How do you get a small protein to hold on to a surface where greasy side chains and charged ones sit shoulder to shoulder? Covering a valine or a proline is usually favorable, but covering the arginine or glutamate next door means taking away its water. That is the problem at our site on profilin from the Elliptochloris clade, a patch made of a helix, a few strands and some loops.

Here is the target: MAEPSEQIGTTESSTNSTVAAGAQQKLSDCSRVLVFDSSGHVLHSTFVVRRDELPALASCVGDRDTAVRNGLVVEGQHFEVHRHHPPLVYGRGSLGLAPEFSEGAAVCAVDRGPAGLPVYAIVTYRMPHVSARVVPLLQEFCREYLQG

And here is the starting design, a three-helix minibinder of 69 residues: SDKEYKEFEEHVEKSFEIFGFSKDEKKEFLEEYKSPMELMINKPDTPEEVKEFLKTQLRVVNKKLKELQ

Structure prediction before any mutation:
């Protein structure tokens, strides 16, 4: 009988745990965090992933015109793109008439993640947390925890 | 607090570096937050601790906007 605890160091399980710990450390102010790779594998998520939303999130960094035209969609919520500056895109969702209740969303792409594949990190955040704080934290998170 | 002020100021400056903003783009970026912050501060039902957090951030925003004049 194999020793299960000594085998828990599998690369995928260890990577996901490290990503989750990093998100808790750097991105705790965010209402949602999602990390997935170009093969569709989810490394970390704080919510139930809608898989049909992943292709657009993966492509938004490299396709400015489509990202600006269609916005970002996370859990069915639409965010208008305000800045498109690879490897980063951020936008804001509108509650329409009450800008102080608006939500932000940001995407950062990493060309070569832990498994050698492109990886994408998405966050959403609400007031009083703003993009000026969240975007640098997202970039630091990606640099520290998602680089292969 | 002074720690919160310094941390937010550092993140704003990092955002400027990340995006490589021109002077006008820095102004536009900072102005994006000013009205929502002011509106939330002025709502009666916003918790006092949230108002103080936003006031600290707004002090940084206003300082940076003044520096860009």

Every structure and every verdict on binding comes from computation, and nothing here has been measured. To keep the chains apart, remember that mutations are always in the binder, and that every residue I number above 80 belongs to the target.

When we model E48K, the predicted stability of the complex is essentially unaffected. Position 48 is on the binder's third helix, and neither glutamate nor lysine makes steady contact with the target. That probably explains why a full charge reversal goes unnoticed. We keep the starting design.

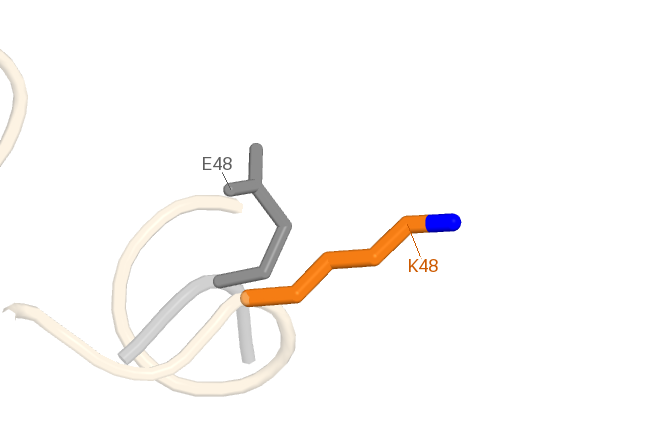
E48K, with no target residue near enough to draw; in these close-ups the old side chain is gray, the new one orange and target residues blue. The close-ups each come from a single predicted structure, whose polar contacts are dashed; a bond that most other predictions lack is treated as absent in the text.

My guess, from the prediction, is that F8Y with F29G greatly weakens binding. On the first helix, Phe8 rests against the target's Val130, Ala132 and Arg133, and tyrosine loses Ala132. On the second, Phe29 covers Tyr90 and Ala132, while glycine only grazes Arg83. The binder's Ser15 also loses its hydrogen bond to the Ala132 backbone. I suspect the hole left by the missing ring, but the pair cannot be separated.

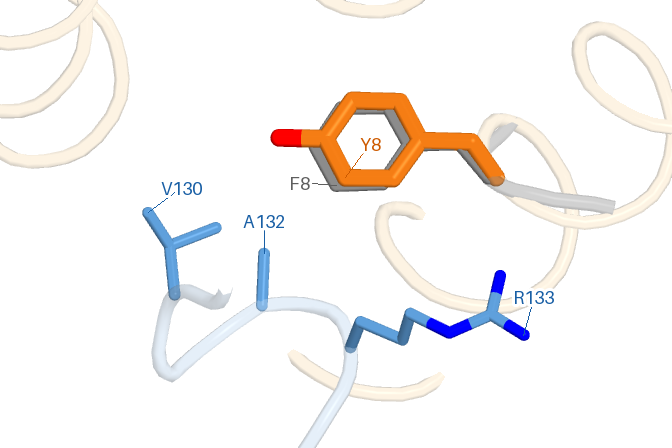
F8Y beside the target's Val130, Ala132 and Arg133.

Here is the binder carrying D2E and K43V, which is predicted to outperform the starting design. Position 2 has no steady contact either way. Lys43, in a loop, lies against the target's Glu100 and Phe101 and forms a salt bridge with the glutamate. Valine gives up the bridge but keeps both neighbors, and the binder's Met40 gains Pro128. Perhaps an exposed salt bridge is worth less here than compact nonpolar packing. Both mutations go forward in the best design so far.

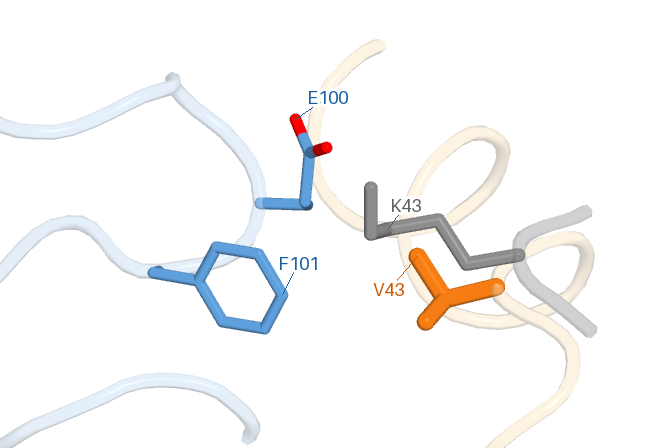
K43V with the target's Glu100 and Phe101.

With E28G and M37I, predicted affinity decreases. Both are on the second helix. Glycine cannot keep Glu28's salt bridge to the target's Arg83, and it tends to loosen helices. Met37 reaches Val130, whereas the shorter, branched isoleucine merely brushes Met127. Either loss could account for the result.

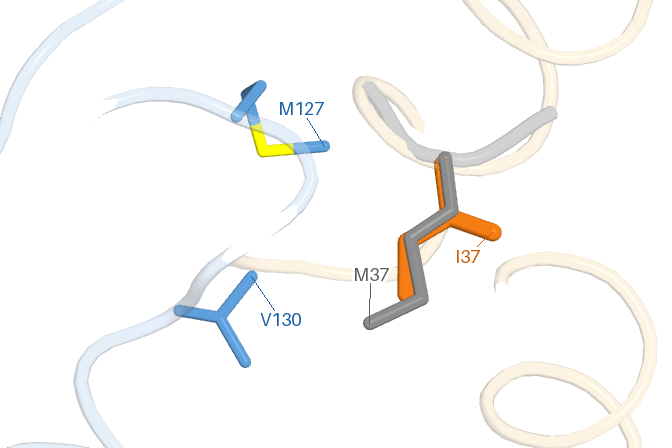
M37I near the target's Met127 and Val130.

Put I18V and F53H in the binder, and we likely have a far poorer binder than the best design so far. Ile18, on the first helix, touches the target's Pro136 and Gln139 and makes a backbone hydrogen bond to His85. Valine keeps Gln139 and finds Leu88, but loses the others. On the third helix, Phe53 lies against Pro128 and His129, and the more polar histidine holds neither. Nonpolar cover thins in two places at once.

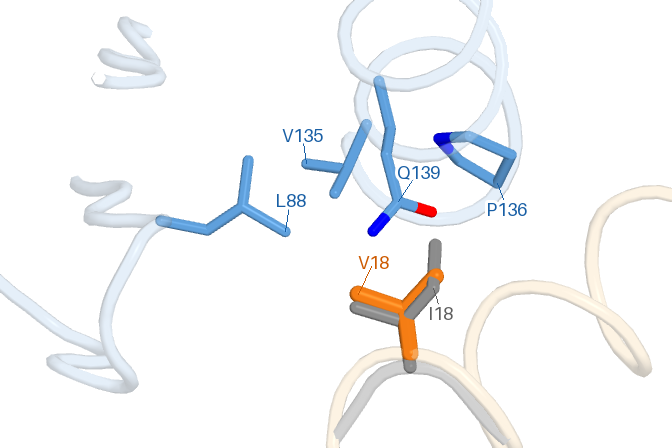
I18V among the target's Leu88, Val135, Pro136 and Gln139.

With L54I included, the binder is expected to track the best design so far closely. Leucine and isoleucine both sit against the target's Pro128 from the third helix. They have the same size and similar greasiness, and this contact seems indifferent to where the branch falls. Leucine stays.

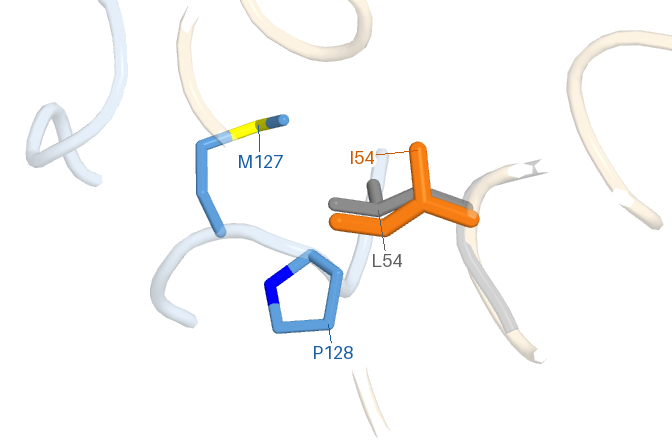
L54I next to the target's Met127 and Pro128.

When L54F and Q57E are modeled together, the complex is severely destabilized, and no reliable binding arrangement emerges. Before, Leu54 touches the target's Pro128 and its helix neighbor Gln57 hydrogen-bonds to that proline's backbone. A phenyl ring may be too bulky, and glutamate cannot donate a hydrogen bond to a carbonyl, but without a trustworthy structure these remain conjectures.

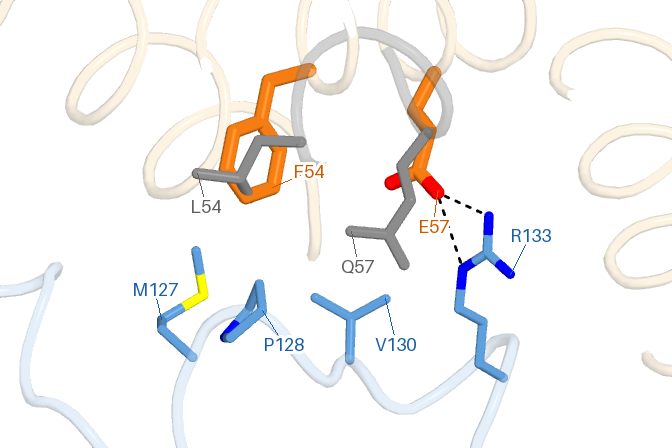
L54F and Q57E with the target's Met127, Pro128, Val130 and Arg133.

Going by the model, I expect F21M with P36D to weaken binding drastically. Again the binder finds no convincing placement. Phe21, in a loop, had been leaning on the target's Arg83, and Pro36, in the second helix, on Pro99 and Met127. Methionine has no flat face to offer the arginine, and aspartate would bring charge to a nonpolar contact. Either could be responsible.

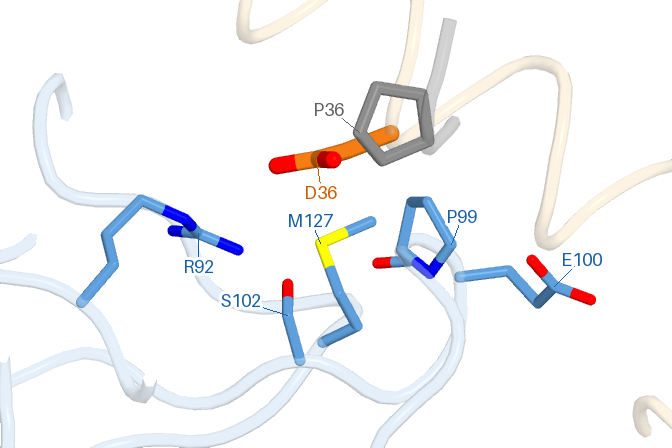
P36D, laid onto the earlier design's pose, near the target's Arg92, Pro99, Glu100, Ser102 and Met127.

Now take the binder carrying F19W, which in the prediction outperforms the best design so far. From the first helix, Phe19 contacts the target's His85, Tyr90 and Val135. Tryptophan keeps them and extends to Arg83 and Leu88, while the binder's Ile18 picks up Val135. Some contacts go, including Phe29's with Tyr90, but the larger ring appears to fill this space between strands and helix more completely. We carry Trp19 forward.

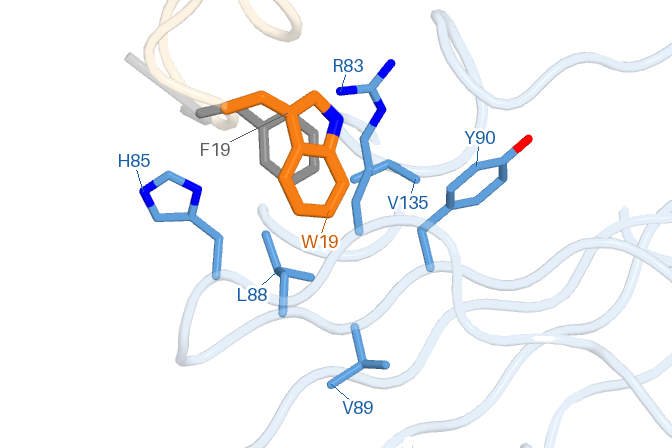
F19W among the target's Arg83, His85, Leu88, Val89, Tyr90 and Val135.

In the event of V50D, computed affinity drops sharply. Val50, on the third helix, touches the target's Pro128, and so does aspartate, so the contacts alone say little. My inference is that a carboxylate pressed against a proline ring sheds water and gets nothing in return. The binder's Pro36 also loses Met127.

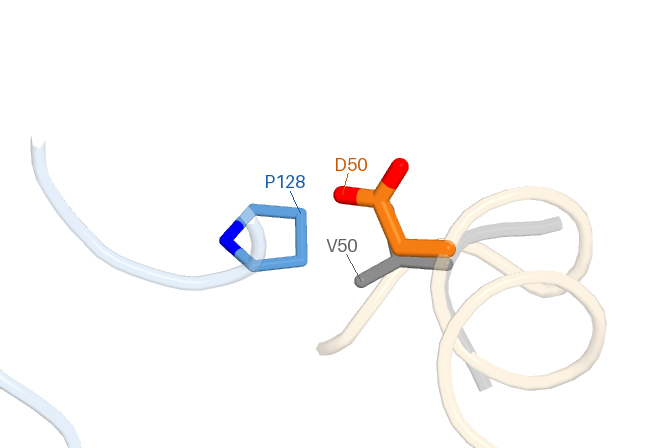
V50D against the target's Pro128.

H11E and L39E together likely make a much poorer binder than the best design so far. His11, on the first helix, spans the target's Arg133, Pro136 and Leu137. Glutamate forms a salt bridge with the arginine but abandons the other two. On the second helix, Leu39 covers Pro99 and Glu100, and glutamate lets go, perhaps repelled by the like charge. The new bridge does not seem to pay for the lost packing.

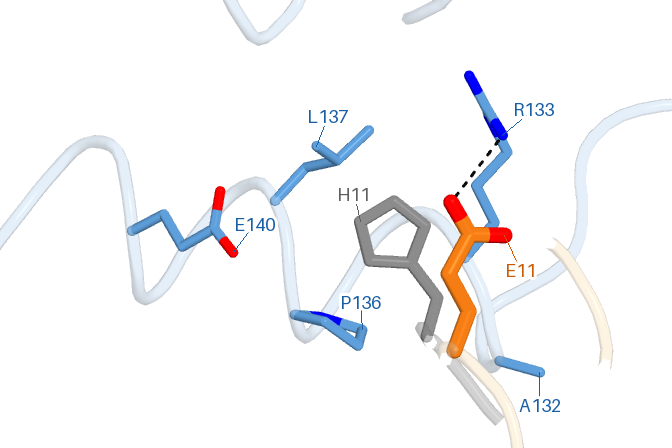
H11E with the target's Ala132, Arg133, Pro136, Leu137 and Glu140.

As long as W19Y is included, the binder is predicted to fall far short of the best design so far. Tyrosine still meets the target's Arg83, His85 and Tyr90, and adds a backbone hydrogen bond to His85, but it misses Leu88 and Val135. Ile18 loses Val135 too. Since this is a single mutation, it suggests that reaching those nonpolar residues matters, and that aromatic character alone is insufficient.

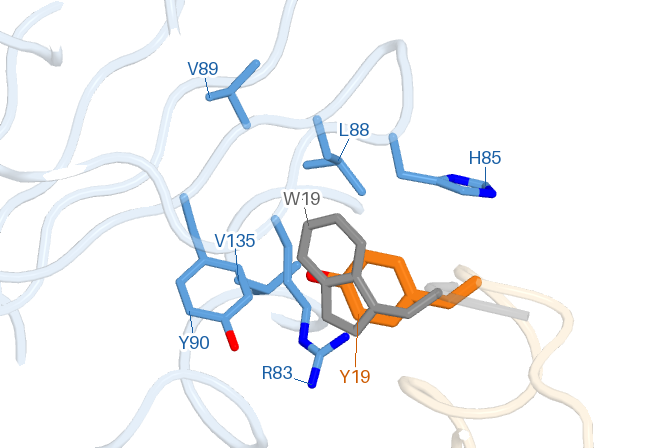
W19Y among the target's Arg83, His85, Leu88, Val89, Tyr90 and Val135.

When we model W19M with F29L, the complex is destabilized. Methionine keeps the target's His85, Leu88 and Tyr90 but loses Arg83 and Val135. Leucine at 29 leaves Ala132 and only skims Arg83 and Ser131, and the binder's Ser15 loses its bond to the Ala132 backbone. This mutant is still greasy at both positions, so the likely deficit is size and shape.

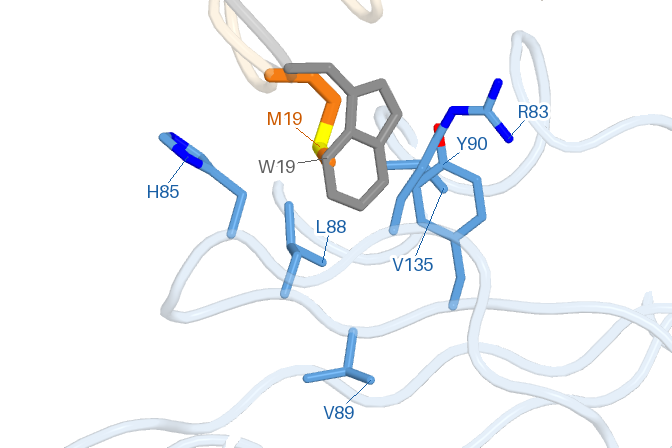
W19M among the target's Arg83, His85, Leu88, Val89, Tyr90 and Val135.

My reading of the prediction is that Y33N with P36V weakens binding a great deal. Tyr33, on the second helix, touches the target's Val130 and Ala132 and hydrogen-bonds to Ser131 and the Ala132 backbone. Asparagine preserves all that and adds a bond to the Ser131 backbone. Valine at 36, however, leaves Pro99 and Met127 for Arg92, and the binder's Met37 loses Val130. Those changes point toward the proline, though no mutant tests it alone.

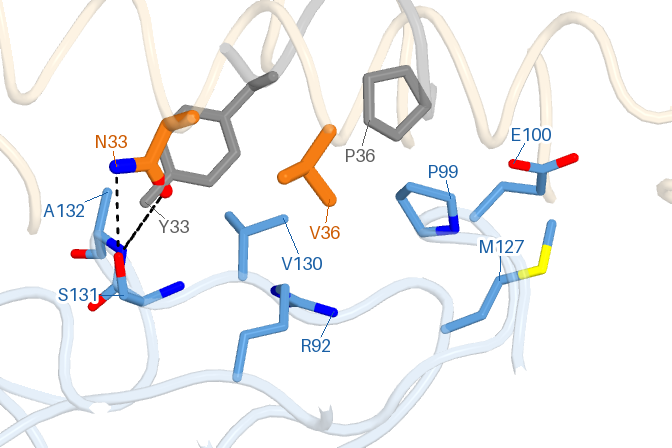
Y33N and P36V with the target's Arg92, Pro99, Glu100, Met127, Val130, Ser131 and Ala132.

Here is the binder carrying K14R, which is predicted to underperform the best design so far by a wide margin. Lys14, on the first helix, lies against the target's Pro136, while arginine makes no steady contact. The whole binder shifts, with His11 losing Leu137, Pro36 losing Met127 and Leu39 losing Pro99. The charge is unchanged, so the broader guanidinium may fit poorly, but the contacts don't explain why the effect travels so far.

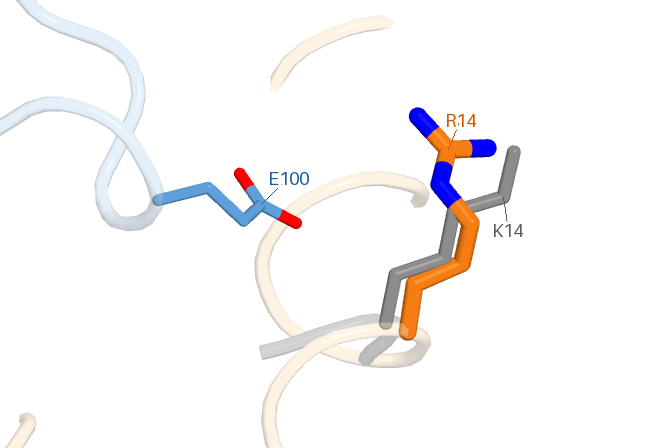
K14R, with the old binder laid onto the new pose and the target's Glu100 drawn.

Given F21Y and L54F, predicted affinity plummets, and the model cannot place the binder with confidence. The original residues touch the target's Arg83 and Pro128, respectively. This is the second time Phe54 accompanies such a collapse, which fits the idea of crowding. But it is also the second time for a change at Phe21, so neither is isolated.

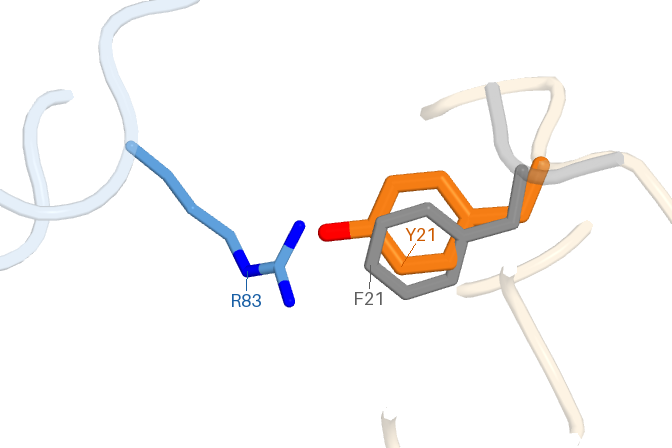
F21Y, laid onto the earlier design's pose, beside the target's Arg83.

E7T and W19S in the binder: likely far poorer than the best design so far. Glu7, on the first helix, only grazes the target's Arg133, so threonine has little to lose by having no steady contact. Serine at 19 scarcely reaches Leu88 and Tyr90, and gives up the rest of tryptophan's footprint. That emptied space is the more plausible cause.

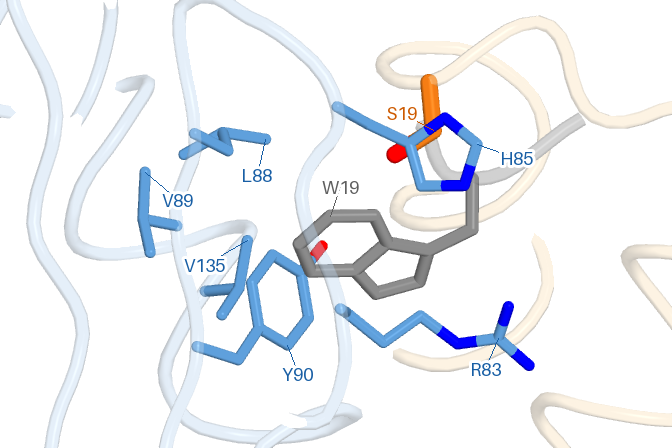
W19S among the target's Arg83, His85, Leu88, Val89, Tyr90 and Val135.

With H11L and Y33Q included, the binder is expected to outbind the best design so far. Leucine covers the same target residues as histidine, Arg133, Pro136 and Leu137, with a wholly nonpolar side chain that probably suits them. Glutamine gives up Val130 but keeps tyrosine's hydrogen bonds to Ser131 and the Ala132 backbone. The binder's Ile18 also gains Leu88. We cannot divide the credit, and both mutations go forward.

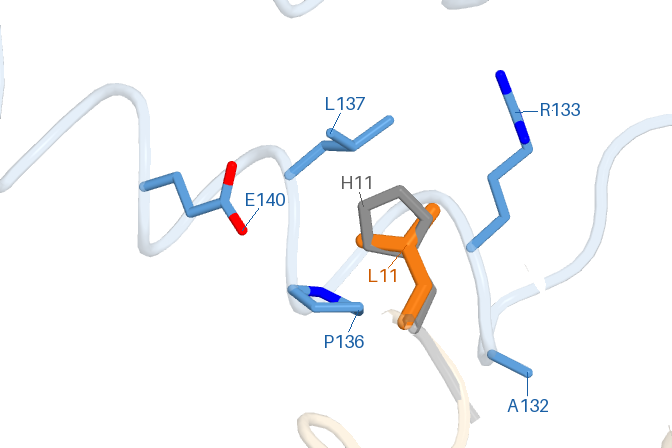
H11L with the target's Ala132, Arg133, Pro136, Leu137 and Glu140.

When E7L and S15T are modeled, the stability of the complex hardly changes. Leucine at 7 just brushes the target's Arg133. Threonine keeps Ser15's hydrogen bond to the Ala132 backbone and adds some packing there, and the binder's Glu4 gains a salt bridge to Arg133. These extras bring no clear predicted benefit, so we leave both mutations behind.

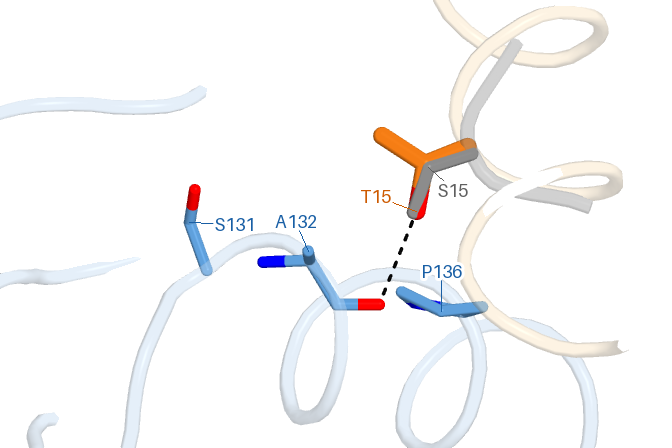
S15T near the target's Ser131, Ala132 and Pro136.

The best design overall, then, carries D2E, H11L, F19W, Y33Q and K43V, and is predicted to bind far better than the start, with a confidently modeled interface.

Here is its sequence: SEKEYKEFEELVEKSFEIWGFSKDEKKEFLEEQKSPMELMINVPDTPEEVKEFLKTQLRVVNKKLKELQ

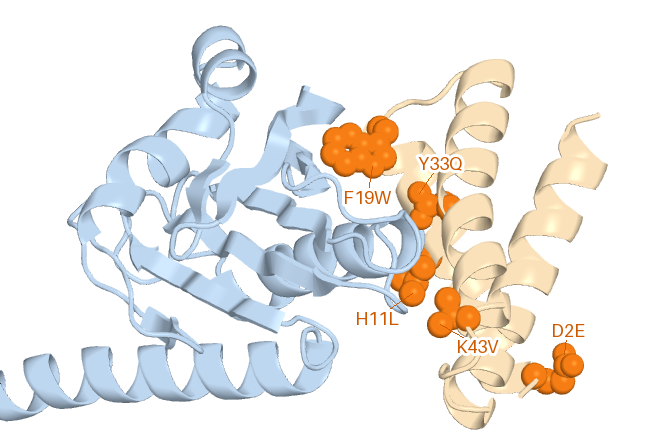
The whole final complex, with the target pale blue, the binder pale orange and the side chains that differ from the start as orange spheres.

So what does this profilin want? The predictions favor, most clearly, tryptophan at binder position 19, reaching from the target's Arg83, His85 and Tyr90 across to Leu88 and Val135. Along the target's helix they favor nonpolar residues, Phe8, Leu11 and Ile18, together with Lys14, which ends up paired with Glu140. Around Ser131 and Ala132 they favor hydrogen-bonding side chains, serine or threonine at 15 and glutamine at 33, with Phe29 packed alongside.

Over the target's loops, they favor nonpolar cover: Pro36, Leu39 and Val43 on the stretch from Pro99 to Phe101, Met37 on Val130, and Met40, Val50, Phe53 and leucine or isoleucine at 54 around Pro128. Many of these preferences rest on paired mutations or on contacts alone, so hold them more loosely.

The predictions argue against smaller residues at 19, arginine at 14 and carboxylates on nonpolar contacts, and, less certainly, against replacing Phe21 or Phe29 or enlarging 54. An extra salt bridge or hydrogen bond is no guarantee of stronger predicted binding. On this mixed surface, the models favor covering the nonpolar patches closely and keeping polar groups where they have a partner.